Client: The target is the Bacteroidales UPF0301 protein BDI_1431.

Target sequence: MASYKNIFKITHNDVLPIQGSILIAEPFLQDAYFQRSVVLLIEHTEHGSMGFVLNKKTDLIVNSFFKEFAEFPEIPIYLGGPVSPNRLFFIHSLGDNIIPDALKINDYLYFDGDFNALKRYILNGHPIDGKVKFFLGYSGWTEGQLNHEIKRNSWAVSHITTDNILSADGEGYWKDSVELLGNDYKTWTKYPKDPYLN

Starting minibinder: SLSEEDQAYEQMAFIYVALRILRLDREEVKEFVQDVAEPGVEVTDEDIDEFLEFASENAELLKQLEEARRRGDDEEFLRLYRELFQ

The two are predicted to dock like this:
Amino acid sequence: MASYKNIFKITHNDVLPIQGSILIAEPFLQDAYFQRSVVLLIEHTEHGSMGFVLNKKTDLIVNSFFKEFAEFPEIPIYLGGPVSPNRLFFIHSLGDNIIPDALKINDYLYFDGDFNALKRYILNGHPIDGKVKFFLGYSGWTEGQLNHEIKRNSWAVSHITTDNILSADGEGYWKDSVELLGNDYKTWTKYPKDPYLN
Amino acid sequence: SLSEEDQAYEQMAFIYVALRILRLDREEVKEFVQDVAEPGVEVTDEDIDEFLEFASENAELLKQLEEARRRGDDEEFLRLYRELFQ
């Protein structure tokens, strides 16, 4: 095989996934949910995994579903994944004192909790930009599936512990996440999304 | 977890480049190939000529590989990979 066939490899990493890790899609994933995506893992056990795609904003807003928010600034909804696509979820940095029954992901992030408490927090005029993120649906992996996808280099794994996860949006967030992996990943962002179009 | 399957998915970068260069003019091809090549690799005009010839000769198979990957058809992707890379 000619030498040009061996010069276009994408870099693997050996970082193992844990709760609170992010999964960064390799540049050639074409699936509509996961193309140029970054996924936050909420749960990772030997029996399976659950996560949210962070950076794919929908045309929907939370305000459409709750009349008490009709006069509030628009609260965007992200497409968390293909499972339970009609169910609303949220992640936040507010904590379980403000949002009772929230499940701790790491020292910074929490999953769900008492939605009536969140509604009261918002209705009291507290800003939520950079503090709360809403999803329709979630991403699920069965036993062994995520480990297999990582072995196939479908995902690079990273352990991010900052609040920029709650502000994640669009392909720009994917590119920024790739750049944080280091110089060995430089070519990932140089591929166009679609080999047939720009 | 198959080693061959892992090797096949590693060729997706090559497949992507081969499909892309069929849509670019000669100067754009050289720039793109050099941009996505591994660091420190020099891409010559002869390399570009050989690559364009390969991509042109295998355009339909490369398209089928990309389409199989896009729809998640791992079995078909592996079959097509074997046909291309024998």
């Amino acid at each position: 095989m000619a030498s040009y066939k061996n010069i276009f490899k994408i870099t693997h990493n050996d970082v193992l996934p844990i709760q609170g890790s992010i999964l960064i899609a390799e540049p050639f994933l074409q699936d509509a949910y996961f193309q140029r995506s970054v996924v936050l893992l909420i749960e990772h056990t030997e029996h399976g995994s659950m996560g949210f795609v962070l950076n794919k904003k929908t045309d929907l807003i939370v305000n459409s579903f709750f009349k008490e928010f009709a006069e509030f600034p628009e609260i965007p909804i992200y497409l968390g994944g293909p499972v339970s696509p009609n169910r609303l979820f949220f992640i936040h940095s507010l904590g379980d004192n403000i949002i009772p029954d929230a499940l701790k992901i790491n020292d910074y992030l929490y999953f769900d909790g008492d939605f009536n408490a969140l509604k009261r927090y918002i209705l009291n005029g507290h800003p939520i930009d950079g503090k709360v993120k809403f999803f329709l649906g979630y991403s699920g992996w069965t036993e062994g599936q995520l480990n297999h996808e990582i072995k196939r280099n479908s995902w690079a794994v990273s352990h991010i512990t900052t609040d920029n996860i709650l502000s994640a949006d669009g392909e720009g967030y994917w590119k920024d996440s790739v750049e944080l992996l280091g110089n060995d990943y430089k070519t990932w962002t140089k591929y166009p999304k679609d080999p047939y179009l720009n | 977890s198959l080693s061959e399957e892992d090797q096949a998915y590693e060729q997706m970068a090559f497949i992507y480049v081969a499909l892309r260069i069929l849509r670019l003019d000669r100067e754009e091809v050289k720039e793109f190939v050099q941009d996505v090549a591994e660091p420190g690799v020099e891409v010559t005009d002869e390399d570009i000529d050989e690559f364009l010839e390969f991509a042109s000769e295998n355009a339909e198979l490369l398209k089928q590989l990309e389409e199989a990957r896009r729809r998640g058809d791992d079995e078909e992707f592996l079959r097509l990979y074997r046909e291309l890379f024998q």

Consultant: The structures and binding effects here are computed predictions, so experiments might show otherwise.

Client: Would Y16E, K63R and E66S together disrupt binding? Binder Tyr16 lies against target Phe28, Tyr191, Pro192, Asp194 and Pro195, hydrogen-bonding to the backbone of the target's C-terminal tail. Binder Lys63 grazes target Tyr196, to which binder Glu66 hydrogen-bonds.

Consultant: Yes, predicted binding is severely disrupted, and no reliable complex emerges. Losing the tyrosine ring may contribute, but the three edits cannot be separated.

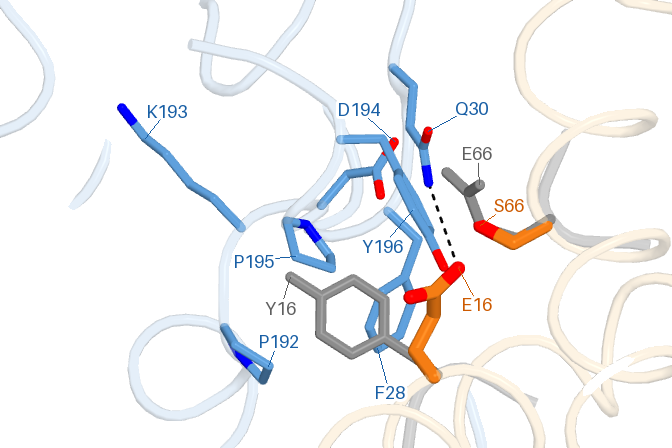
Y16E and E66S near target Phe28, Pro195 and Tyr196, with old side chains gray, new ones orange and target residues blue. In every panel, a dashed line is a polar contact in that particular model; the discussion ignores those that don't recur across predictions.

Client: Is binding impaired by Y16F, R20Y and R71S in the starting design? Like Tyr16, binder Arg20 rests on target Pro192 and Pro195; binder Arg71 has no lasting contact.

Consultant: Yes, it is predicted to be impaired. Both new rings keep the packing, but binder Phe16 lacks a hydroxyl and the position's hydrogen bonds disappear, which may explain part of the loss.

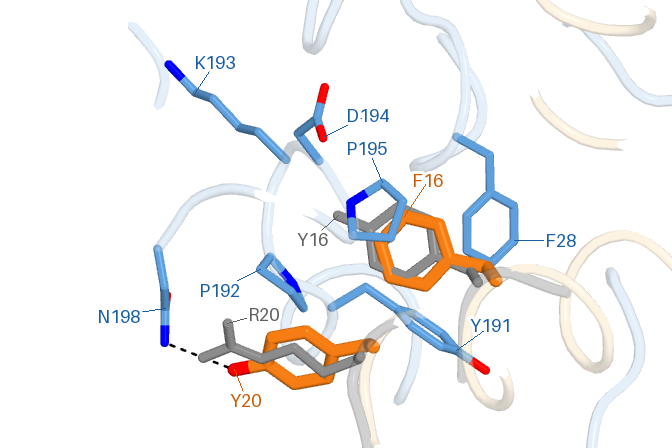
Y16F and R20Y beside target Phe28, Pro192 and Pro195.

Client: Say whether Y16G, E38W and E66N hurt or help. Besides the tail contacts of Tyr16 and Glu66, this involves binder Glu38, which touches target Ile7 and shares a backbone hydrogen bond with it.

Consultant: They hurt predicted binding badly, leaving no trustworthy placement. Glycine removes the ring and tends to destabilize helices, though the other edits could also be responsible.

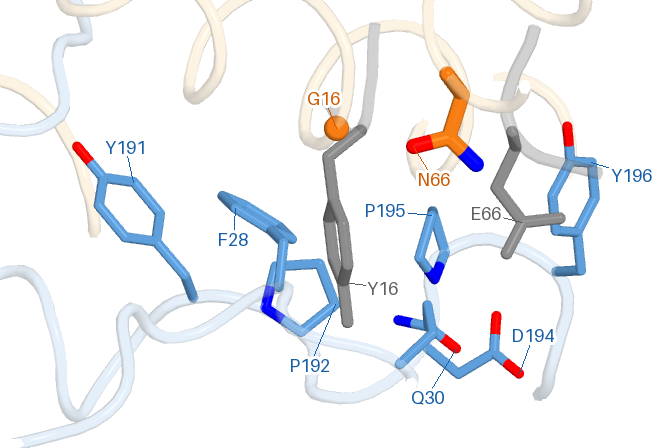
Y16G and E66N near target Phe28, Tyr191 and Tyr196.

Client: Is the S1Q, M12W, V36M variant likely to gain or lose affinity? Binder Ser1 has no regular partner, Met12 meets target Phe28, and binder Val36 meets target Phe8, Lys190 and Tyr191.

Consultant: It is expected to lose affinity. Binder Trp12 and Met36 keep those partners, but binder Glu38 lets go of target Ile7. The added bulk may shift the fit.

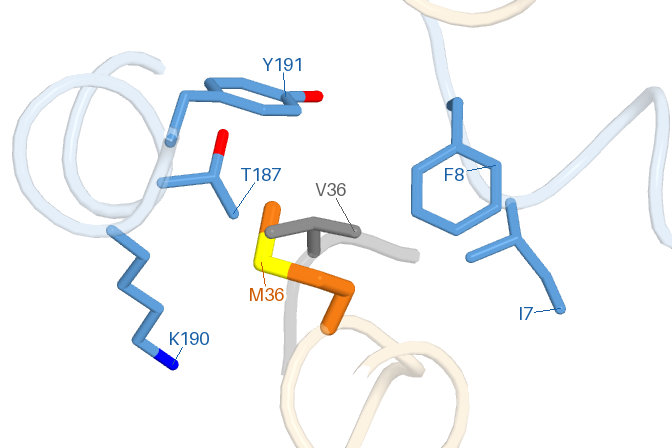
V36M among target Phe8, Lys190 and Tyr191.

Client: Does Q11N bring about stronger binding than the starting design? Binder Gln11 only brushes target Lys5.

Consultant: Yes, stronger binding is predicted, making this the best design so far. Binder Asn11 holds no steady contact, while binder Tyr9 moves from target Arg152 to Ile10, Glu26 and Pro27. Other contacts are lost, so the interface offers no clear explanation.

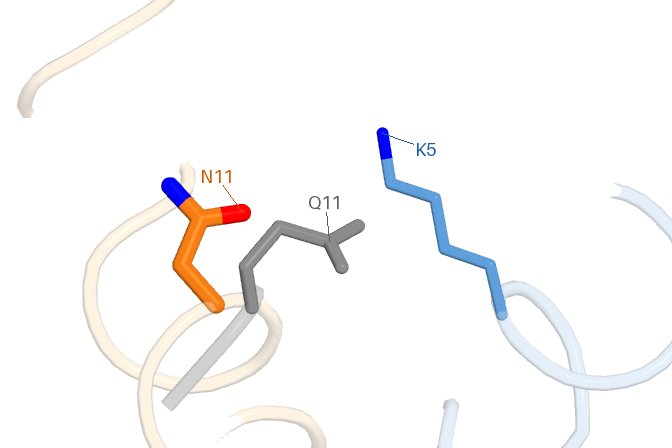
Q11N near target Lys5.

Client: With Q11N kept, would D6Q, M12F and V41A disrupt binding? Binder Asp6 skims target His148, Lys151 and Arg152; binder Met12 and Val41 touch target Phe28 and Ile7, respectively.

Consultant: No, they enhance predicted binding, and all three join the best design so far. Binder Gln6 and Leu2 now meet target His12, and binder Glu10 pairs backbones with target Ile10. Binder Phe12 and Ala41 keep the old partners. An aromatic neighbor may suit target Phe28, but no single edit can be credited.

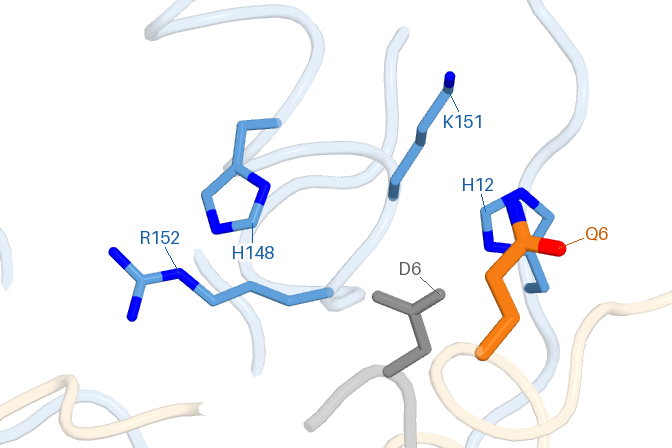
D6Q with target His12, His148, Lys151 and Arg152.

Client: Is that design's binding impaired by Y16E, R69K and G72E? Binder Tyr16 still holds target Phe28 and the tail. Binder Arg69 forms a salt bridge with target Glu26 near target Arg152, which hydrogen-bonds to binder Gly72's backbone.

Consultant: No, predicted binding is preserved, though the edits are not kept. Binder Glu16 touches only target Phe28, while binder Lys69 and Glu72 both pack against and hydrogen-bond with target Arg152. These contacts or the earlier improvements may offset the lost ring, so Tyr16 is not always indispensable.

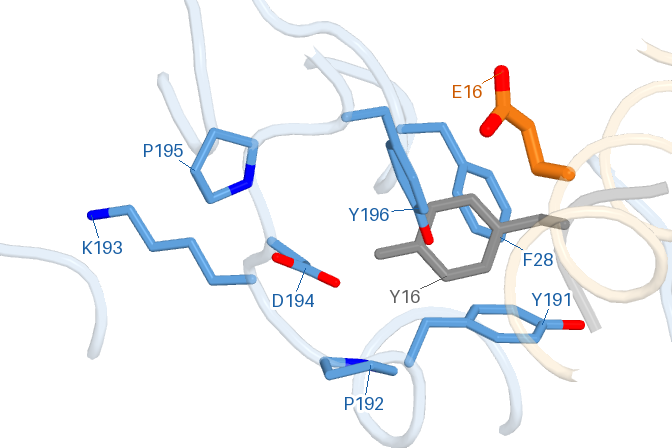
Y16E facing target Phe28, Tyr191 and Pro195.

Client: Do S56R, E66S and G72E hurt or help? Binder Ser56 has no stable contact, Glu66 now only grazes target Gln30 and Tyr196, and binder Gly72 has its backbone bond to target Arg152.

Consultant: Neither, by prediction, so the best design so far stands. Binder Glu72 gains a salt bridge with target Arg152, but binder Tyr16 loses its hydrogen bonds to the tail. The changes may cancel.

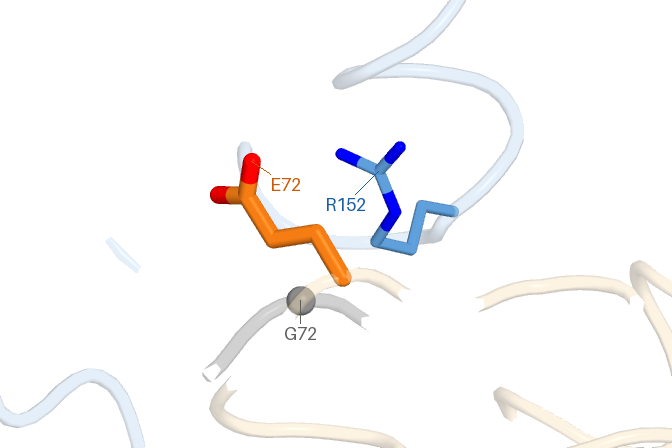
G72E beside target Arg152.

Client: Is the D47L variant likely to gain or lose affinity? Binder Asp47 hardly reaches target Tyr4.

Consultant: Likely neither; predicted affinity holds, and the edit is dropped. Binder Leu47 settles against target Tyr4. Leucine suits an aromatic face, but this contact may be too peripheral to matter.

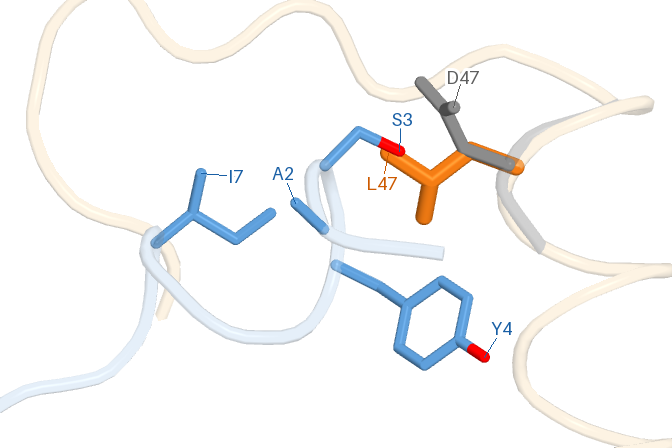
D47L near target Tyr4 and Ile7.

Client: Does V43I give stronger binding than the best design so far? Binder Val43 makes glancing contact with target Ile7.

Consultant: No; modelled binding is about equal, so valine stays. The larger isoleucine does pack against target Ile7, perhaps adding little because the binder's loop already covers that residue.

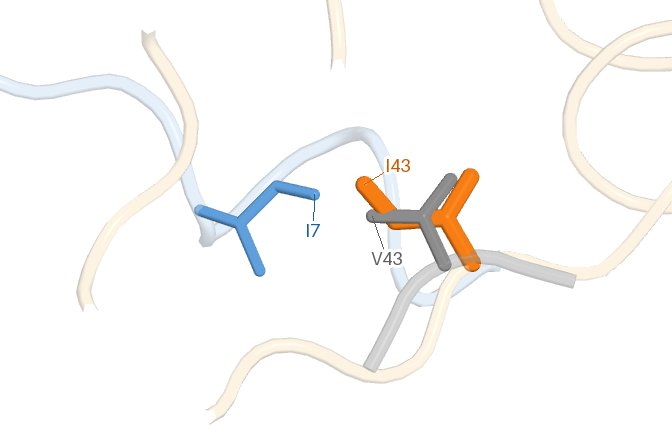
V43I next to target Ile7.

Client: Would Q6R, E38S and D74R disrupt binding? Binder Gln6 touches target His12, and binder Glu38 holds target Ile7. Binder Asp74 hydrogen-bonds to target His148 and forms a salt bridge with target Arg152.

Consultant: Yes, computed binding is heavily disrupted, with no dependable docking. Arginine at binder position 74 could repel target Arg152, although the other edits may share the blame.

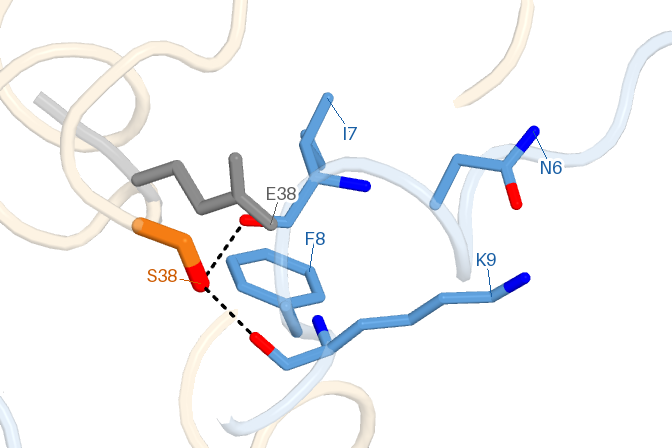
E38S alongside target Asn6, Ile7, Phe8 and Lys9.

Client: Is binding impaired by L2F, E10I and E66L? Binder Leu2 touches target His12. Binder Glu10 lies along target Thr11 and His12, hydrogen-bonding to the backbone of target Ile10 and His12. Binder Glu66 skims target Gln30 and Tyr196.

Consultant: Yes, greatly impaired in the prediction. The edited residues land on a different surface: binder Phe2 on target Phe66 and Leu88, binder Ile10 on target Phe65 and Asn86, and binder Leu66 on target Leu60. Added hydrophobic surface and lost polar contacts may favor this displacement.

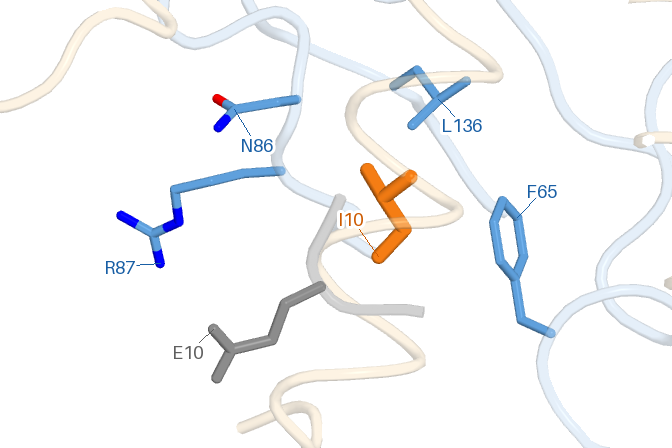
E10I, with the old binder laid onto the new pose, near target Phe65 and Asn86.

Client: Say whether A37V, E38M and D47I hurt or help. Binder Ala37 and Glu38 sit in a loop against target Ile7, and binder Asp47 just brushes target Tyr4.

Consultant: They hurt predicted binding greatly, and the arrangement of the complex becomes uncertain. Since position 47 tolerates leucine, the loop edits are likelier causes, perhaps by disturbing the backbone pairing with target Ile7.

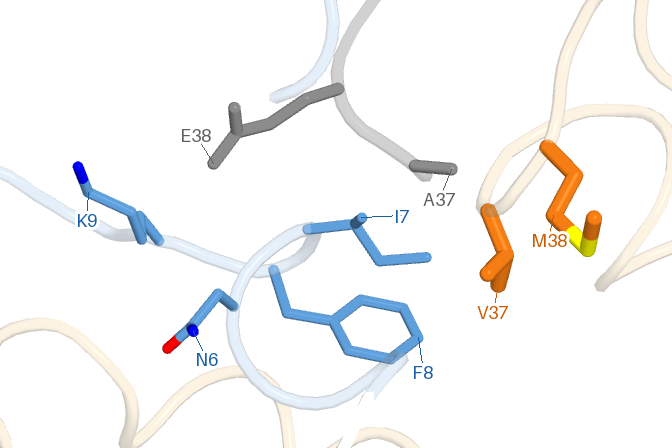
A37V and E38M beside target Ile7, Phe8 and Lys9.

Client: Is the F51V, R70V, D74S variant likely to gain or lose affinity? Binder Phe51 rests on target Tyr4 and Phe8, binder Arg70 hydrogen-bonds to target Gln30, and binder Asp74 engages target His148 and Arg152.

Consultant: It is expected to lose a great deal. Binder Val51 reaches only target Tyr4, binder Val70 touches target Gln30 without the hydrogen bond, and binder Ser74 has no steady partner. Lost aromatic packing and lost charge pairing could both matter.

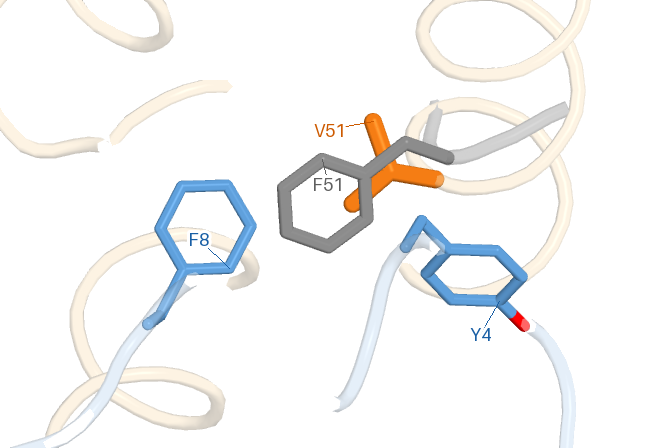
F51V with target Tyr4 and Phe8.

Client: Does A13Y bring about stronger binding than the best design so far? Binder Ala13, in the first helix, sits against target Phe8, Lys9 and Phe28.

Consultant: No, predicted binding weakens sharply, and no convincing complex forms. This close-fitting spot probably has room for a methyl group but not a tyrosine ring.

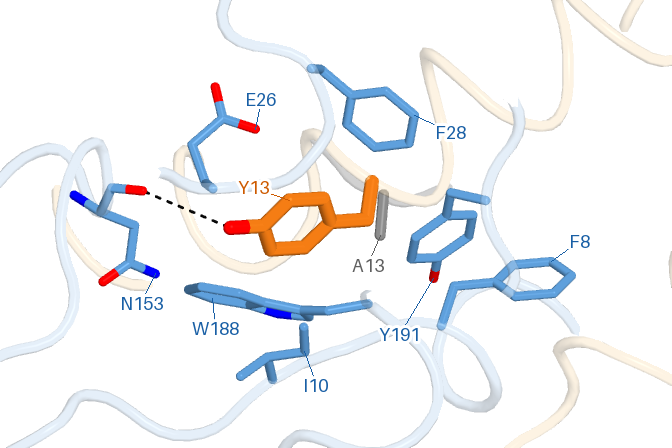
A13Y amid target Phe8, Ile10, Phe28 and Tyr191.

Client: Would V33A disrupt binding? Binder Val33, in the second helix, leans on target Phe8.

Consultant: Yes, modelled binding is weaker. Binder Ala33 still touches target Phe8, but binder Ala13 no longer does. The smaller side chain probably leaves that ring less snugly enclosed.

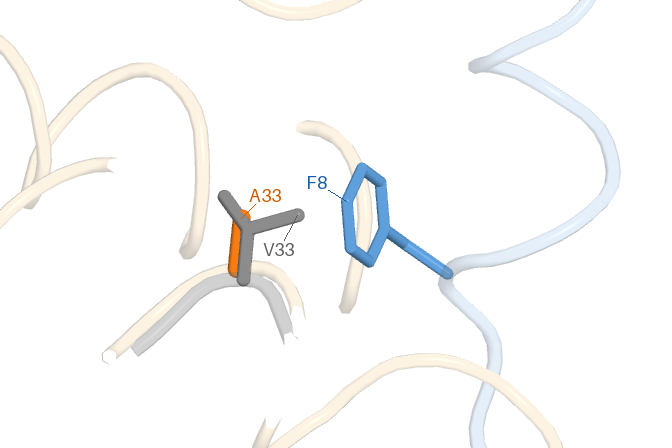
V33A against target Phe8.

Client: Which design is best overall, and what does this target want?

Consultant: The predictions favor the design carrying D6Q, Q11N, M12F and V41A: SLSEEQQAYENFAFIYVALRILRLDREEVKEFVQDVAEPGAEVTDEDIDEFLEFASENAELLKQLEEARRRGDDEEFLRLYRELFQ

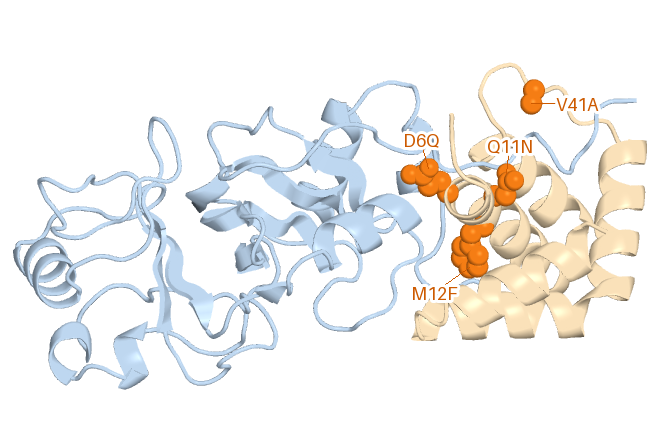
The whole final complex, target pale blue and binder pale orange, with side chains that differ from the start as orange spheres.

Consultant: They favor close hydrophobic packing around target Tyr4 and Phe8, supplied by binder Phe14, Val17, Val33, Val36, Phe51 and Phe54. Single edits give the clearest guidance: keep binder position 13 small, keep valine's bulk at 33, and prefer asparagine to glutamine at 11.

Combined edits suggest, less firmly, an aromatic of phenylalanine's size at binder position 12 against target Phe28, and tyrosine at 16 to pack and hydrogen-bond along the tail, although one variant tolerates its loss. The predictions also favor polar binder Gln6 and Glu10 beside target His12, the binder's Ala37 and Glu38 against target Ile7, and acidic binder Asp74 facing target Arg152.

They argue against crowding the first helix, remodelling that loop, or trading polar anchors for hydrophobic or like-charged residues. Extra hydrophobic contact at binder positions 43 and 47 brings no predicted gain.